# Nanobody variants against a Bacteroidota endonuclease

A glutamate projects from a helix of the target, an endonuclease from Bacteroidota, into a cluster of aromatic and positively charged nanobody side chains. The surrounding site combines helices, loops and a strand.

Target sequence: MQFKEGYHTYYIYIITNKAKTVLYTGVTNNLKIRLQQHQDNIEFNNPTFASRYQVHYLLYYEKFTWIQEAIVREKEIKGWRREKKLDLIKIINPDLNFLNDLFQ

Starting binder sequence: EVQVVESGGGLVQPGGSLRLSCAASGFTFSRYYDAIGWYRQAPGNQHERVAFIMFGGLTYYPDSVKGRFTISRDNAKNTGYLQMNSLKSEDTAVYYCATKRLVYGEYDFEYWGQGTQVTVSS

Co-folded model of the target and the binder:
């Protein structure tokens, strides 16, 4: 049994560049706004890791009720090799489609 | 059918110890997205998270139990454990184990057990 809405306010996410050669894992309380910020940082050439490597295409996300669970999960995924991150992504997104349209 | 069953509760004196077990069945833990959490609820209170462990061993404890409780897991047995030391009367509650899973169409889905009573009383 899960508790009702109001407990799913945090996301972990994995984004990539167009060529899918770079993976970036992050955590946010609003994925729509965060994806827009990544795109804006690229467009306005603001110096961040994601903007430096043109990383804004969404491949994967998970929802969490509690920030500490999302933080622990982000730390776990950041410690993985690239192939393990891709294995996770492919469980839900086997074709590695960009999922940005889900968050317009 | 997915089941989560807690055991190991009981009556204990202040300062004592208990070890809770969380047996999961009806699914296989995934090394990619599996986690085990322990929560507790005393009468009239909201539930409280007391420990969380990822498949790979990363843990979290709130300040109320940090240093006294230790969460662990045996992935080969689909089982989690909560070692509770230096128990206080404030720890009296029903303790619930939950597993977090990704399910298509709904994310952050959890399976909960029915709970095991822990009573700390002299």
């Amino acid at each position: 049994m899960q508790f009702k809405e109001g407990y799913h306010t945090y996301y972990i996410y994995i984004i990539t560049n167009k060529a899918k050669t770079v993976l970036y894992t992050g955590v946010t309380n609003n994925l729509k706004i965060r994806l827009q910020q990544h795109q804006d940082n690229i467009e306005f050439n603001n110096p961040t890791f994601a903007s430096r490597y043109q990383v804004h295409y969404l491949l994967y996300y998970e929802k969490f009720t509690w920030i500490q669970e999302a933080i622990v999960r982000e730390k776990e995924i950041k410690g993985w090799r690239r192939e393990k991150k891709l294995d996770l992504i492919k469980i839900i997104n086997p074709d590695l489609n960009f999922l940005n349209d889900l968050f317009q | 059918e997915v089941q989560v069953v807690e055991s190991g509760g009981g009556l204990v004196q202040p300062g004592g110890s208990l070890r809770l077990s969380c047996a999961a069945s009806g699914f296989t833990f995934s090394r990619y997205y599996d986690a085990i959490g322990w929560y507790r609820q005393a009468p009239g209170n909201q539930h409280e998270r007391v420990a969380f462990i990822m498949f790979g061993g990363l843990t979290y404890y709130p300040d109320s139990v940090k240093g006294r409780f230790t969460i662990s897991r045996d992935n080969a047995k689909n089982t989690g454990y909560l070692q509770m030391n230096s128990l206080k009367s404030e720890d009296t509650a029903v303790y619930y184990c939950a597993t977090k899973r990704l399910v298509y169409g709904e994310y952050d889905f959890e399976y909960w057990g029915q709970g095991t009573q822990v009573t700390v009383s002299s």

That glutamate is target Glu69, which initially forms salt bridges with binder Arg49 and Lys100. Numbering runs sequentially along each chain and follows no antibody scheme. Each step makes a pair of replacements in the binder and is compared with the best design so far. All structures and binding effects are computed, and none has been tested by experiment.

## Step 1: p.Leu102Tyr and p.Tyr107Thr

In the binder's CDR3 loop, Leu102 rests against target Glu62, while Tyr107 only grazes target Lys63. With p.Leu102Tyr and p.Tyr107Thr, predicted affinity rises, and both are carried forward.

Tyr102 keeps the Glu62 contact, reaches target Phe64 and Arg73, and hydrogen-bonds to Glu69. Thr107 makes no lasting contact. The new ring and hydroxyl offer a plausible explanation, although the replacements are not tested separately.

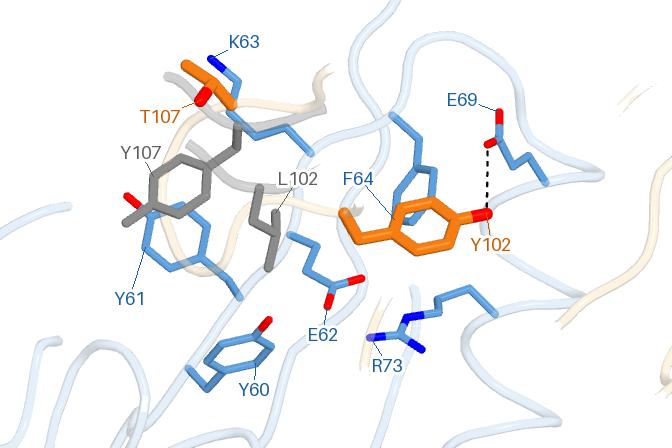
Replacements p.Leu102Tyr and p.Tyr107Thr, with old side chains gray, new ones orange, and target residues including Glu62, Phe64 and Glu69 blue. In every panel, a dashed line is a polar contact in that particular model; only those that persist from model to model count as bonds in the text.

## Step 2: p.Tyr102Lys and p.Gly105Asp

Here p.Tyr102Lys exchanges the ring beside target Glu69 for a positive chain, and p.Gly105Asp adds an acid where glycine skims target Tyr61 and Ile92. Computed binding goes down sharply, and the pair is dropped.

The complex cannot be modelled reliably. Lysine may be unable to reproduce the ring's packing, and aspartate may suit its nonpolar neighbors poorly.

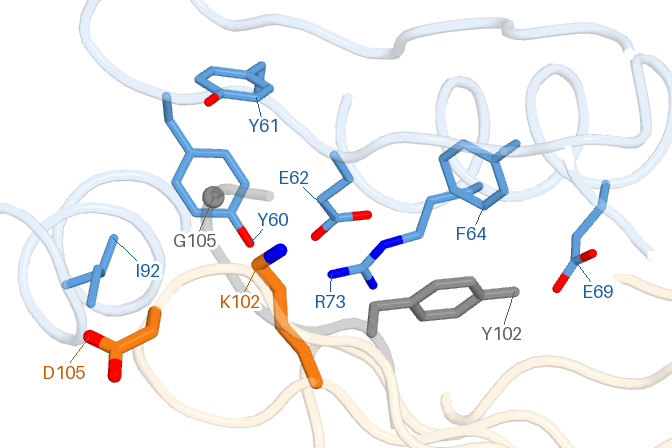
Replacements p.Tyr102Lys and p.Gly105Asp, overlaid on the earlier pose near target Tyr61, Glu69 and Ile92.

## Step 3: p.Phe52Ser and p.Tyr104Thr

Binder Phe52, in CDR2, lies against target Trp66, Gln68, Glu69 and Val72. Binder Tyr104, in CDR3, meets target Tyr60, Ile91 and Ile92. The combination of p.Phe52Ser and p.Tyr104Thr is strongly disfavored by the calculation and is set aside.

No dependable arrangement emerges. Small polar side chains probably leave unfilled the space these rings occupied.

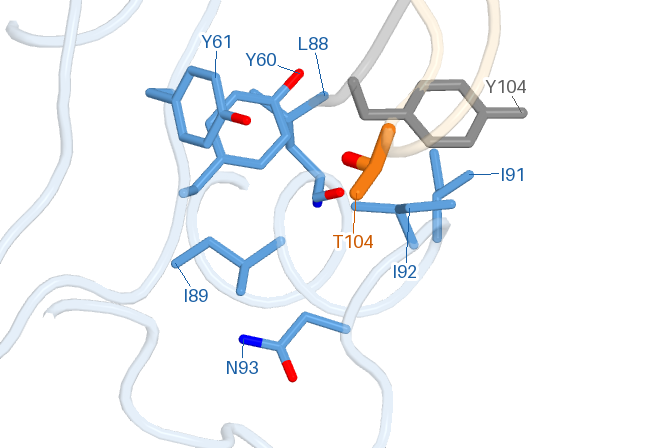
Replacement p.Tyr104Thr, overlaid on the earlier pose near target Tyr60, Ile91 and Ile92.

## Step 4: p.Arg31Tyr and p.Phe52Met

In CDR1, binder Arg31 touches target Lys84 and hydrogen-bonds to it through the backbone, despite their like charges. Replacement p.Arg31Tyr accompanies p.Phe52Met, which changes the ring beside target Trp66 and Val72. The modelled interaction gets much weaker, so neither is kept.

The binder's placement is uncertain. Any relief of repulsion may be outweighed by tyrosine's bulk or by methionine's lack of a flat face.

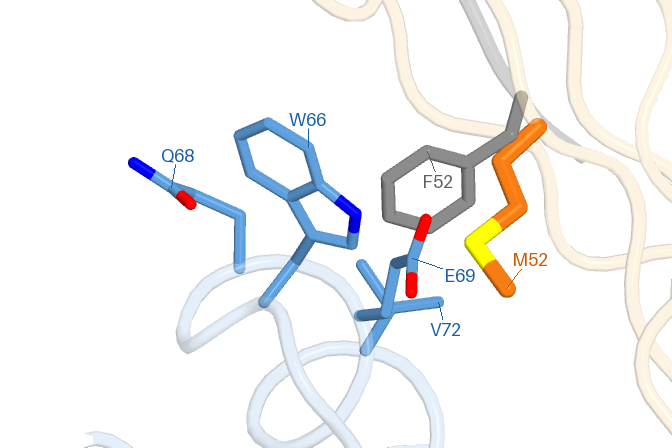
Replacement p.Phe52Met beside target Trp66, Gln68, Glu69 and Val72.

## Step 5: p.Gly56Val and p.Tyr60Ser

Both p.Gly56Val and p.Tyr60Ser lie in CDR2, where the Gly56 backbone hydrogen-bonds to target Glu76 and binder Tyr60 leans on target Trp66 and Gln68. Predicted affinity falls steeply, and the step 1 design stays.

The model settles on no clear complex. Branched valine could strain a backbone shape that glycine permits, while serine offers little packing surface.

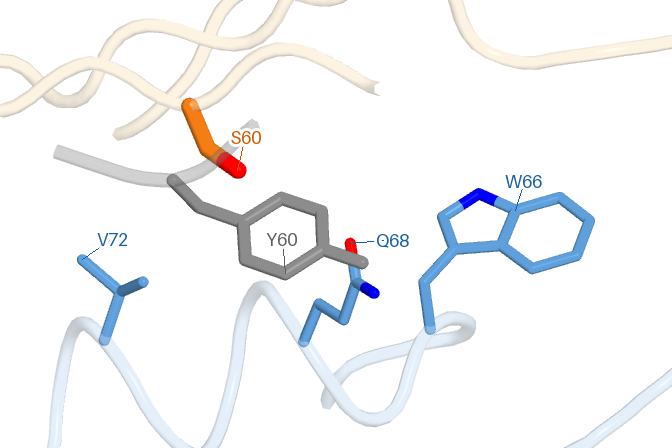
Binder replacement p.Tyr60Ser beside target Trp66, Gln68 and Val72.

## Step 6: p.Tyr32Phe and p.Asp108Pro

Binder Tyr32, in CDR1, sits among target Lys84, Leu88 and Ile91 and hydrogen-bonds to Asp87. Binder Asp108, in CDR3, scarcely reaches target Lys63 and Phe64. After p.Tyr32Phe and p.Asp108Pro, computed binding goes up greatly, making this the best design so far.

Phe32 touches target Trp80 but loses Ile91 and the Asp87 hydrogen bond. Pro108 settles against target Phe64 and binder Thr107 against Lys63, while binder Tyr102 leaves Glu62. Proline may help by stiffening the loop and removing a negative charge near an acidic surface, but its share is not isolated.

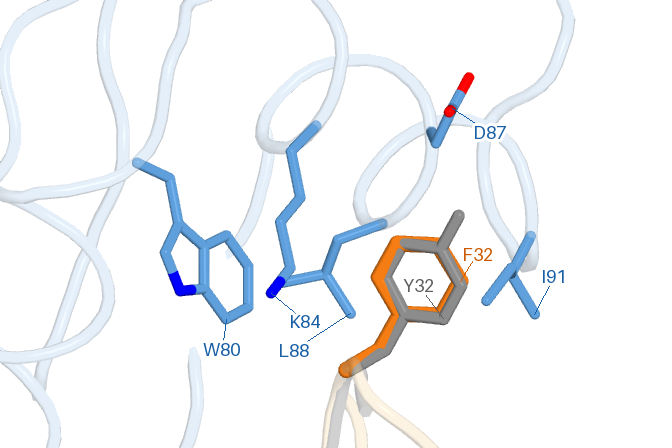
Replacement p.Tyr32Phe among target Trp80, Lys84, Asp87 and Leu88.

## Step 7: p.Tyr60Trp and p.Pro108Gln

Replacement p.Tyr60Trp enlarges the binder ring on target Trp66 and Gln68, and p.Pro108Gln changes the residue resting on target Phe64. The calculation disfavors the pair, which is not retained.

Trp60 has the same partners as tyrosine. Gln108 finds no stable contact, and binder Thr107 loses target Lys63, consistent with proline holding this stretch in place.

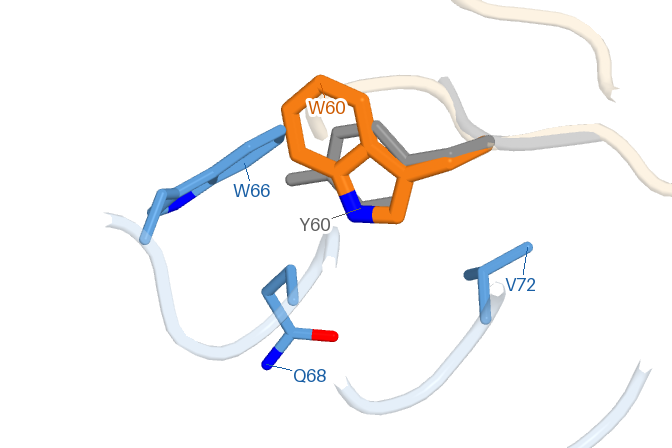
Binder replacement p.Tyr60Trp beside target Trp66, Gln68 and Val72.

## Step 8: p.Phe32Tyr and p.Glu106Asp

Replacement p.Phe32Tyr returns a hydroxyl to the ring beside target Asp87, while p.Glu106Asp shortens a CDR3 residue whose backbone pairs with that of target Lys63. The modelled interaction gets stronger, and both are carried forward.

Tyr32 keeps the ring's contacts and regains the Asp87 hydrogen bond, and Asp106 preserves the backbone pairing. The restored bond is a likely contributor, though the shorter acid may also matter.

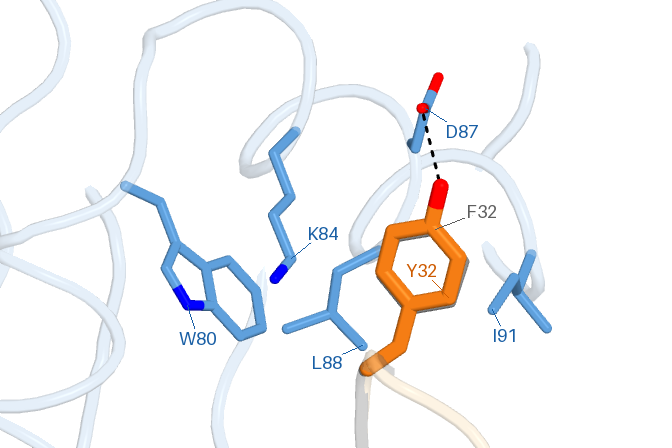
Replacement p.Phe32Tyr among target Trp80, Lys84, Asp87 and Leu88.

## Step 9: p.Tyr60Gly and p.Tyr102Leu

Binder Tyr60 covers target Trp66 and Gln68, and binder Tyr102 spans target Phe64, Glu69 and Arg73. Together, p.Tyr60Gly and p.Tyr102Leu are predicted to diminish binding greatly and are discarded.

Gly60 hardly reaches the old partners. Binder Leu102 touches target Tyr60 instead of the tyrosine's neighbors and cannot hydrogen-bond to Glu69. Binder Arg49 gains hydrogen bonding to target Thr65, apparently too little to offset the missing rings.

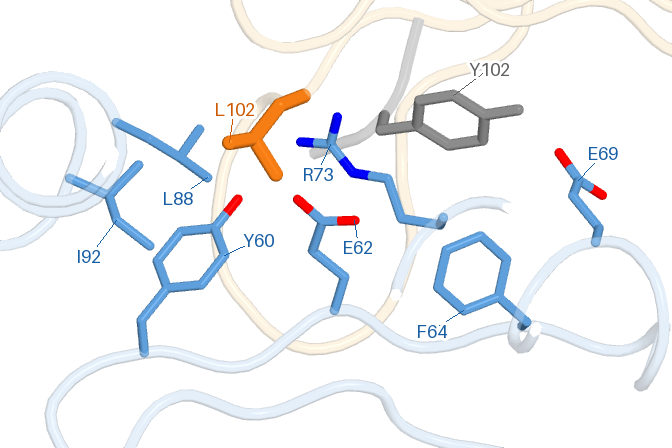
Replacement p.Tyr102Leu near target Tyr60, Phe64, Glu69 and Arg73.

## Step 10: p.Tyr33Val and p.Phe52Gly

Replacement p.Tyr33Val shortens a CDR1 residue lying on target Ile91, and p.Phe52Gly removes the side chain against target Trp66, Glu69 and Val72. A large fall in predicted affinity follows, and neither is kept.

The binder cannot be placed with confidence. Lost nonpolar packing at either position could be responsible.

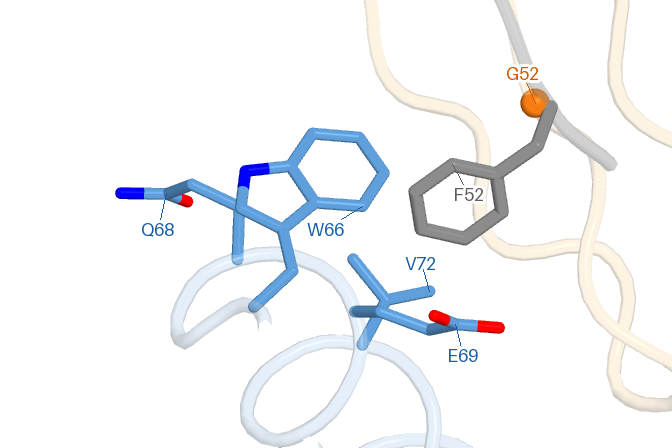
Replacement p.Phe52Gly, overlaid on the earlier pose near target Trp66, Glu69 and Val72.

## Step 11: p.Phe52Ile and p.Tyr102Arg

Binder Phe52 and Tyr102 both touch target Glu69. With p.Phe52Ile and p.Tyr102Arg, computed binding goes far down, and the step 8 design stays.

There is no trustworthy structure to inspect. Isoleucine remains hydrophobic and arginine could pair with glutamate, so the result suggests that ring shape matters at one or both positions.

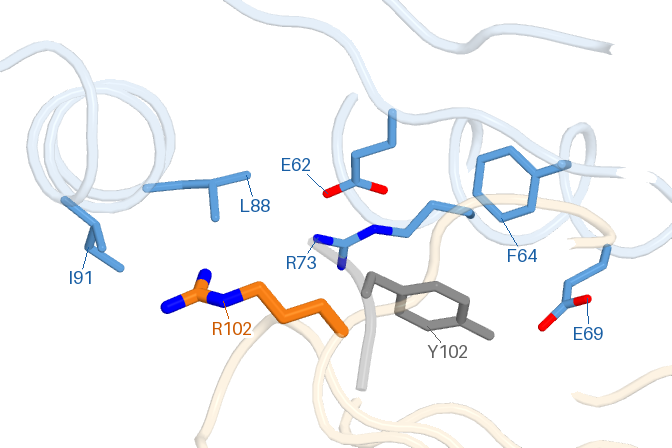
Replacement p.Tyr102Arg, overlaid on the earlier pose near target Phe64, Glu69 and Arg73.

## Step 12: p.Tyr102His and p.Tyr104Trp

Replacement p.Tyr102His shrinks the ring bonded to target Glu69, while p.Tyr104Trp enlarges the one against target Tyr60, Tyr61, Ile92 and Leu99. The calculation heavily disfavors this variant, and it is dropped.

Trp104 additionally reaches target Leu102. His102 gives up Phe64, Glu69 and Arg73 for target Glu62 and the Lys63 backbone, and binder Gly105 loses its backbone bond to target Tyr61. Aromatic character alone therefore seems insufficient to seat CDR3.

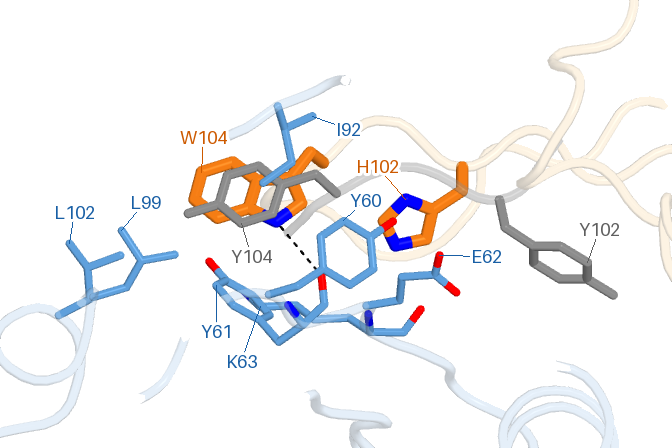
Replacements p.Tyr104Trp and p.Tyr102His near target Tyr61, Glu62, Lys63 and Leu102.

## Step 13: p.Arg31Gln and p.Gly105Leu

Replacement p.Arg31Gln removes the positive charge beside target Lys84, and p.Gly105Leu adds a side chain where the binder backbone pairs with target Tyr61. The modelled interaction becomes far weaker, so both are set aside.

Gln31 hydrogen-bonds to Lys84. Leu105 touches target Tyr61 and Ile92, but the backbone bonds to target Tyr61 and Lys63 disappear. Leucine plausibly pushes the loop away from the strand.

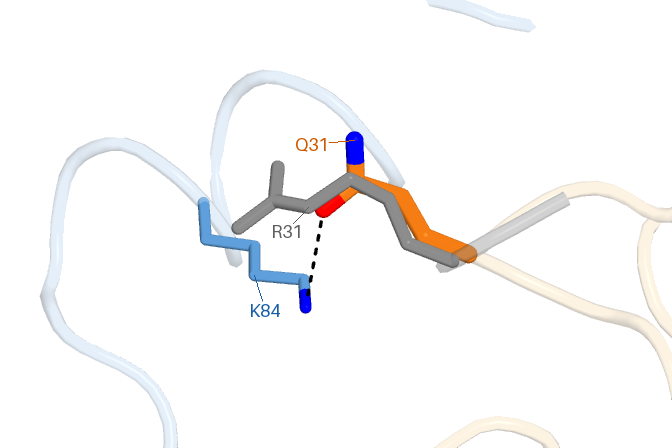
Replacement p.Arg31Gln beside target Lys84.

## Step 14: p.Gly56Arg and p.Asp106Ile

Binder Gly56 and Asp106 use their backbones to hydrogen-bond to target Glu76 and Lys63, respectively. After p.Gly56Arg and p.Asp106Ile, predicted affinity falls sharply, and neither is retained.

The model gives no reliable contacts to explain this. Position 56 may lack room for a side chain, or isoleucine may disturb CDR3.

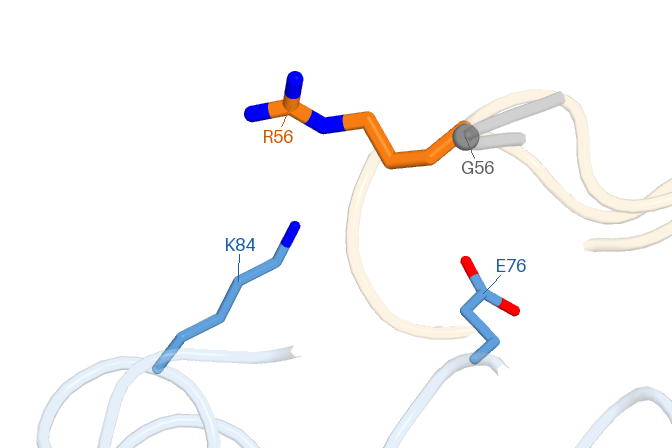
Replacement p.Gly56Arg with target Glu76 and Lys84.

## Step 15: p.Arg31Gln and p.Asp106Glu

Beside target Lys84, p.Arg31Gln appears again, now with p.Asp106Glu at the backbone pairing with target Lys63. Computed binding is essentially unchanged, and the step 8 design stays.

Gln31 touches and hydrogen-bonds to Lys84, and Glu106 maintains the pairing. Unless their effects cancel, both are tolerated, which points toward Leu105 as the liability in step 13 and Tyr32 as the benefit in step 8.

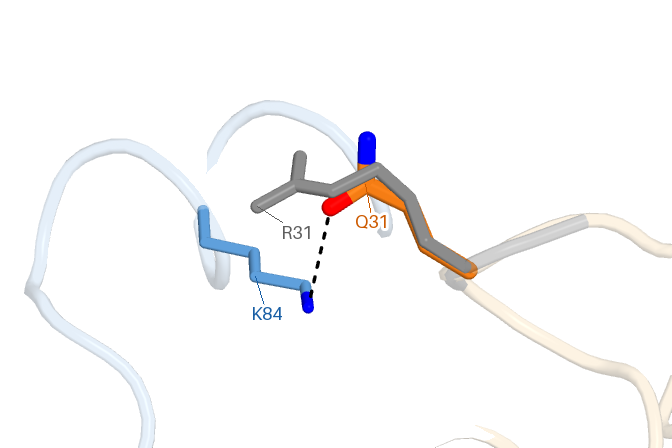
Replacement p.Arg31Gln next to target Lys84.

## Step 16: p.Leu58Arg and p.Tyr102His

Binder Leu58, in CDR2, lies along target Val72, Lys75 and Glu76. Combining p.Leu58Arg with p.Tyr102His, at the ring beside target Glu69, is predicted to diminish binding severely. The pair is dropped.

The bound arrangement is unresolved. Arginine might be repelled by Lys75, and histidine may again fall short of Glu69.

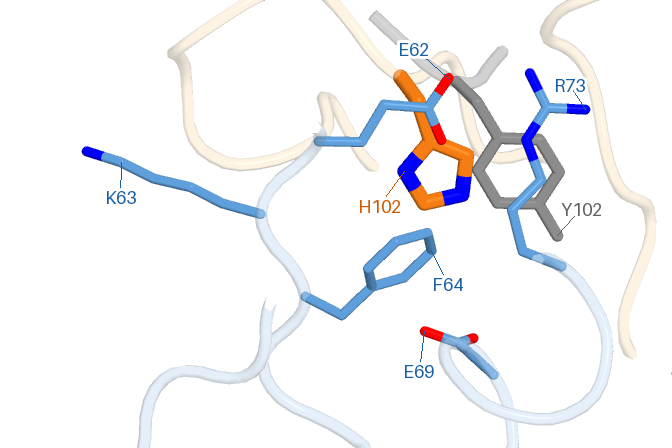
Replacement p.Tyr102His near target Glu62, Phe64, Glu69 and Arg73.

## Step 17: p.Tyr32Ile and p.Tyr104Ser

Replacement p.Tyr32Ile changes the ring among target Trp80, Lys84, Asp87 and Leu88, and p.Tyr104Ser changes the one against target Tyr60, Tyr61, Ile92 and Leu99. Computed binding goes down steeply, and both tyrosines stay.

Ile32 has no persistent contact, and neighboring Arg31 loses target Lys84. Ser104 retains only target Tyr60 and Ile92. Both patches appear to need more reach than these side chains supply.

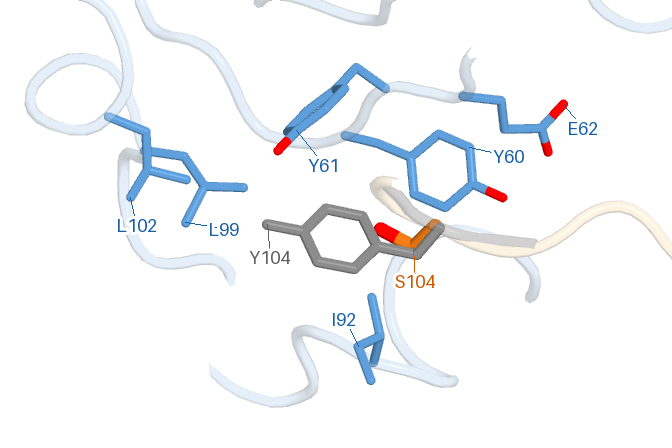
Replacement p.Tyr104Ser near target Tyr60, Tyr61, Ile92 and Leu99.

## Step 18: p.Leu58His and p.Tyr104Ile

Here p.Leu58His alters the contact with target Val72, Lys75 and Glu76, while p.Tyr104Ile alters the ring reaching target Tyr61 and Leu99. The variant is strongly disfavored by the calculation and is discarded.

His58 loses Val72, and Ile104 holds only target Tyr60 and Ile92. Reduced nonpolar coverage is the likely cause, although the two effects cannot be separated.

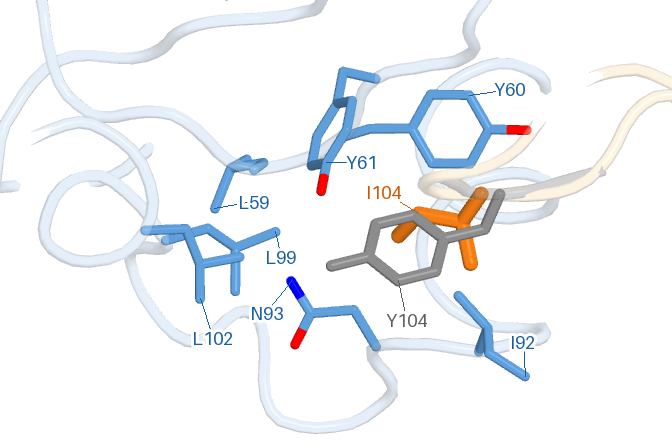
Replacement p.Tyr104Ile near target Tyr60, Tyr61, Ile92 and Leu99.

## Step 19: p.Tyr32His and p.Val103Ser

Binder Tyr32 hydrogen-bonds to target Asp87, whereas Val103 in CDR3 only brushes target Tyr60, Tyr61 and Glu62. With p.Tyr32His and p.Val103Ser, the modelled interaction gets much weaker, and neither is kept.

No convincing complex results. Histidine may be too short to replace tyrosine, or valine may support the loop's shape.

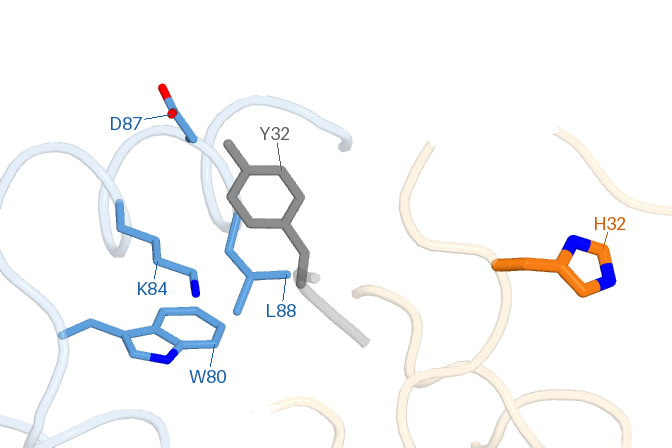
Replacement p.Tyr32His, overlaid on the earlier pose near target Trp80, Lys84, Asp87 and Leu88.

## What the target wants from a binder

The step 8 design is the best overall, with a confidently modelled interface and much higher predicted affinity than the start. It carries p.Leu102Tyr, p.Glu106Asp, p.Tyr107Thr and p.Asp108Pro.

Final binder sequence: EVQVVESGGGLVQPGGSLRLSCAASGFTFSRYYDAIGWYRQAPGNQHERVAFIMFGGLTYYPDSVKGRFTISRDNAKNTGYLQMNSLKSEDTAVYYCATKRYVYGDTPFEYWGQGTQVTVSS

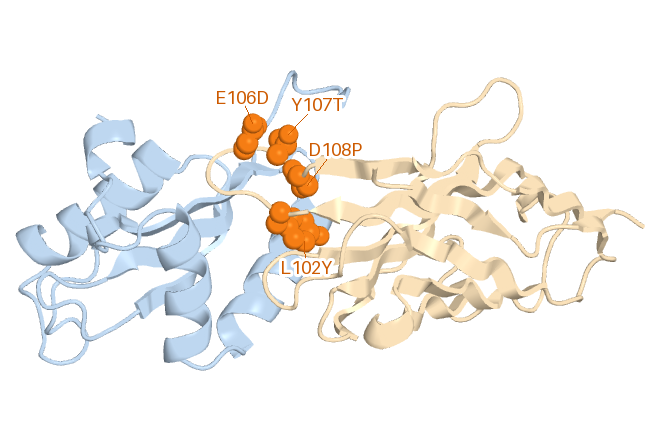
The whole final complex, with the target pale blue, the binder pale orange, and side chains that differ from the start as orange spheres.

Because replacements come in pairs, preferences at single positions are inferences. Around target Glu69, the predictions favor binder Phe52 for packing and Tyr102 for both packing and hydrogen bonding, alongside the salt bridge from binder Lys100, which is never varied. They also favor binder Tyr32 at target Asp87, Tyr104 on the hydrophobic patch around target Ile92, Leu58 at target Val72, and a ring at binder position 60 against target Trp66.

Along the target strand, the predictions favor close backbone pairing, with glycine at binder position 105, either acid at 106 and proline at 108. Glycine also appears preferable at binder position 56, while 31 seems to accept arginine or glutamine. They argue against adding bulk at these glycines, and against exchanging the interface rings for small, aliphatic or charged side chains, even when the new charge looks complementary to the target.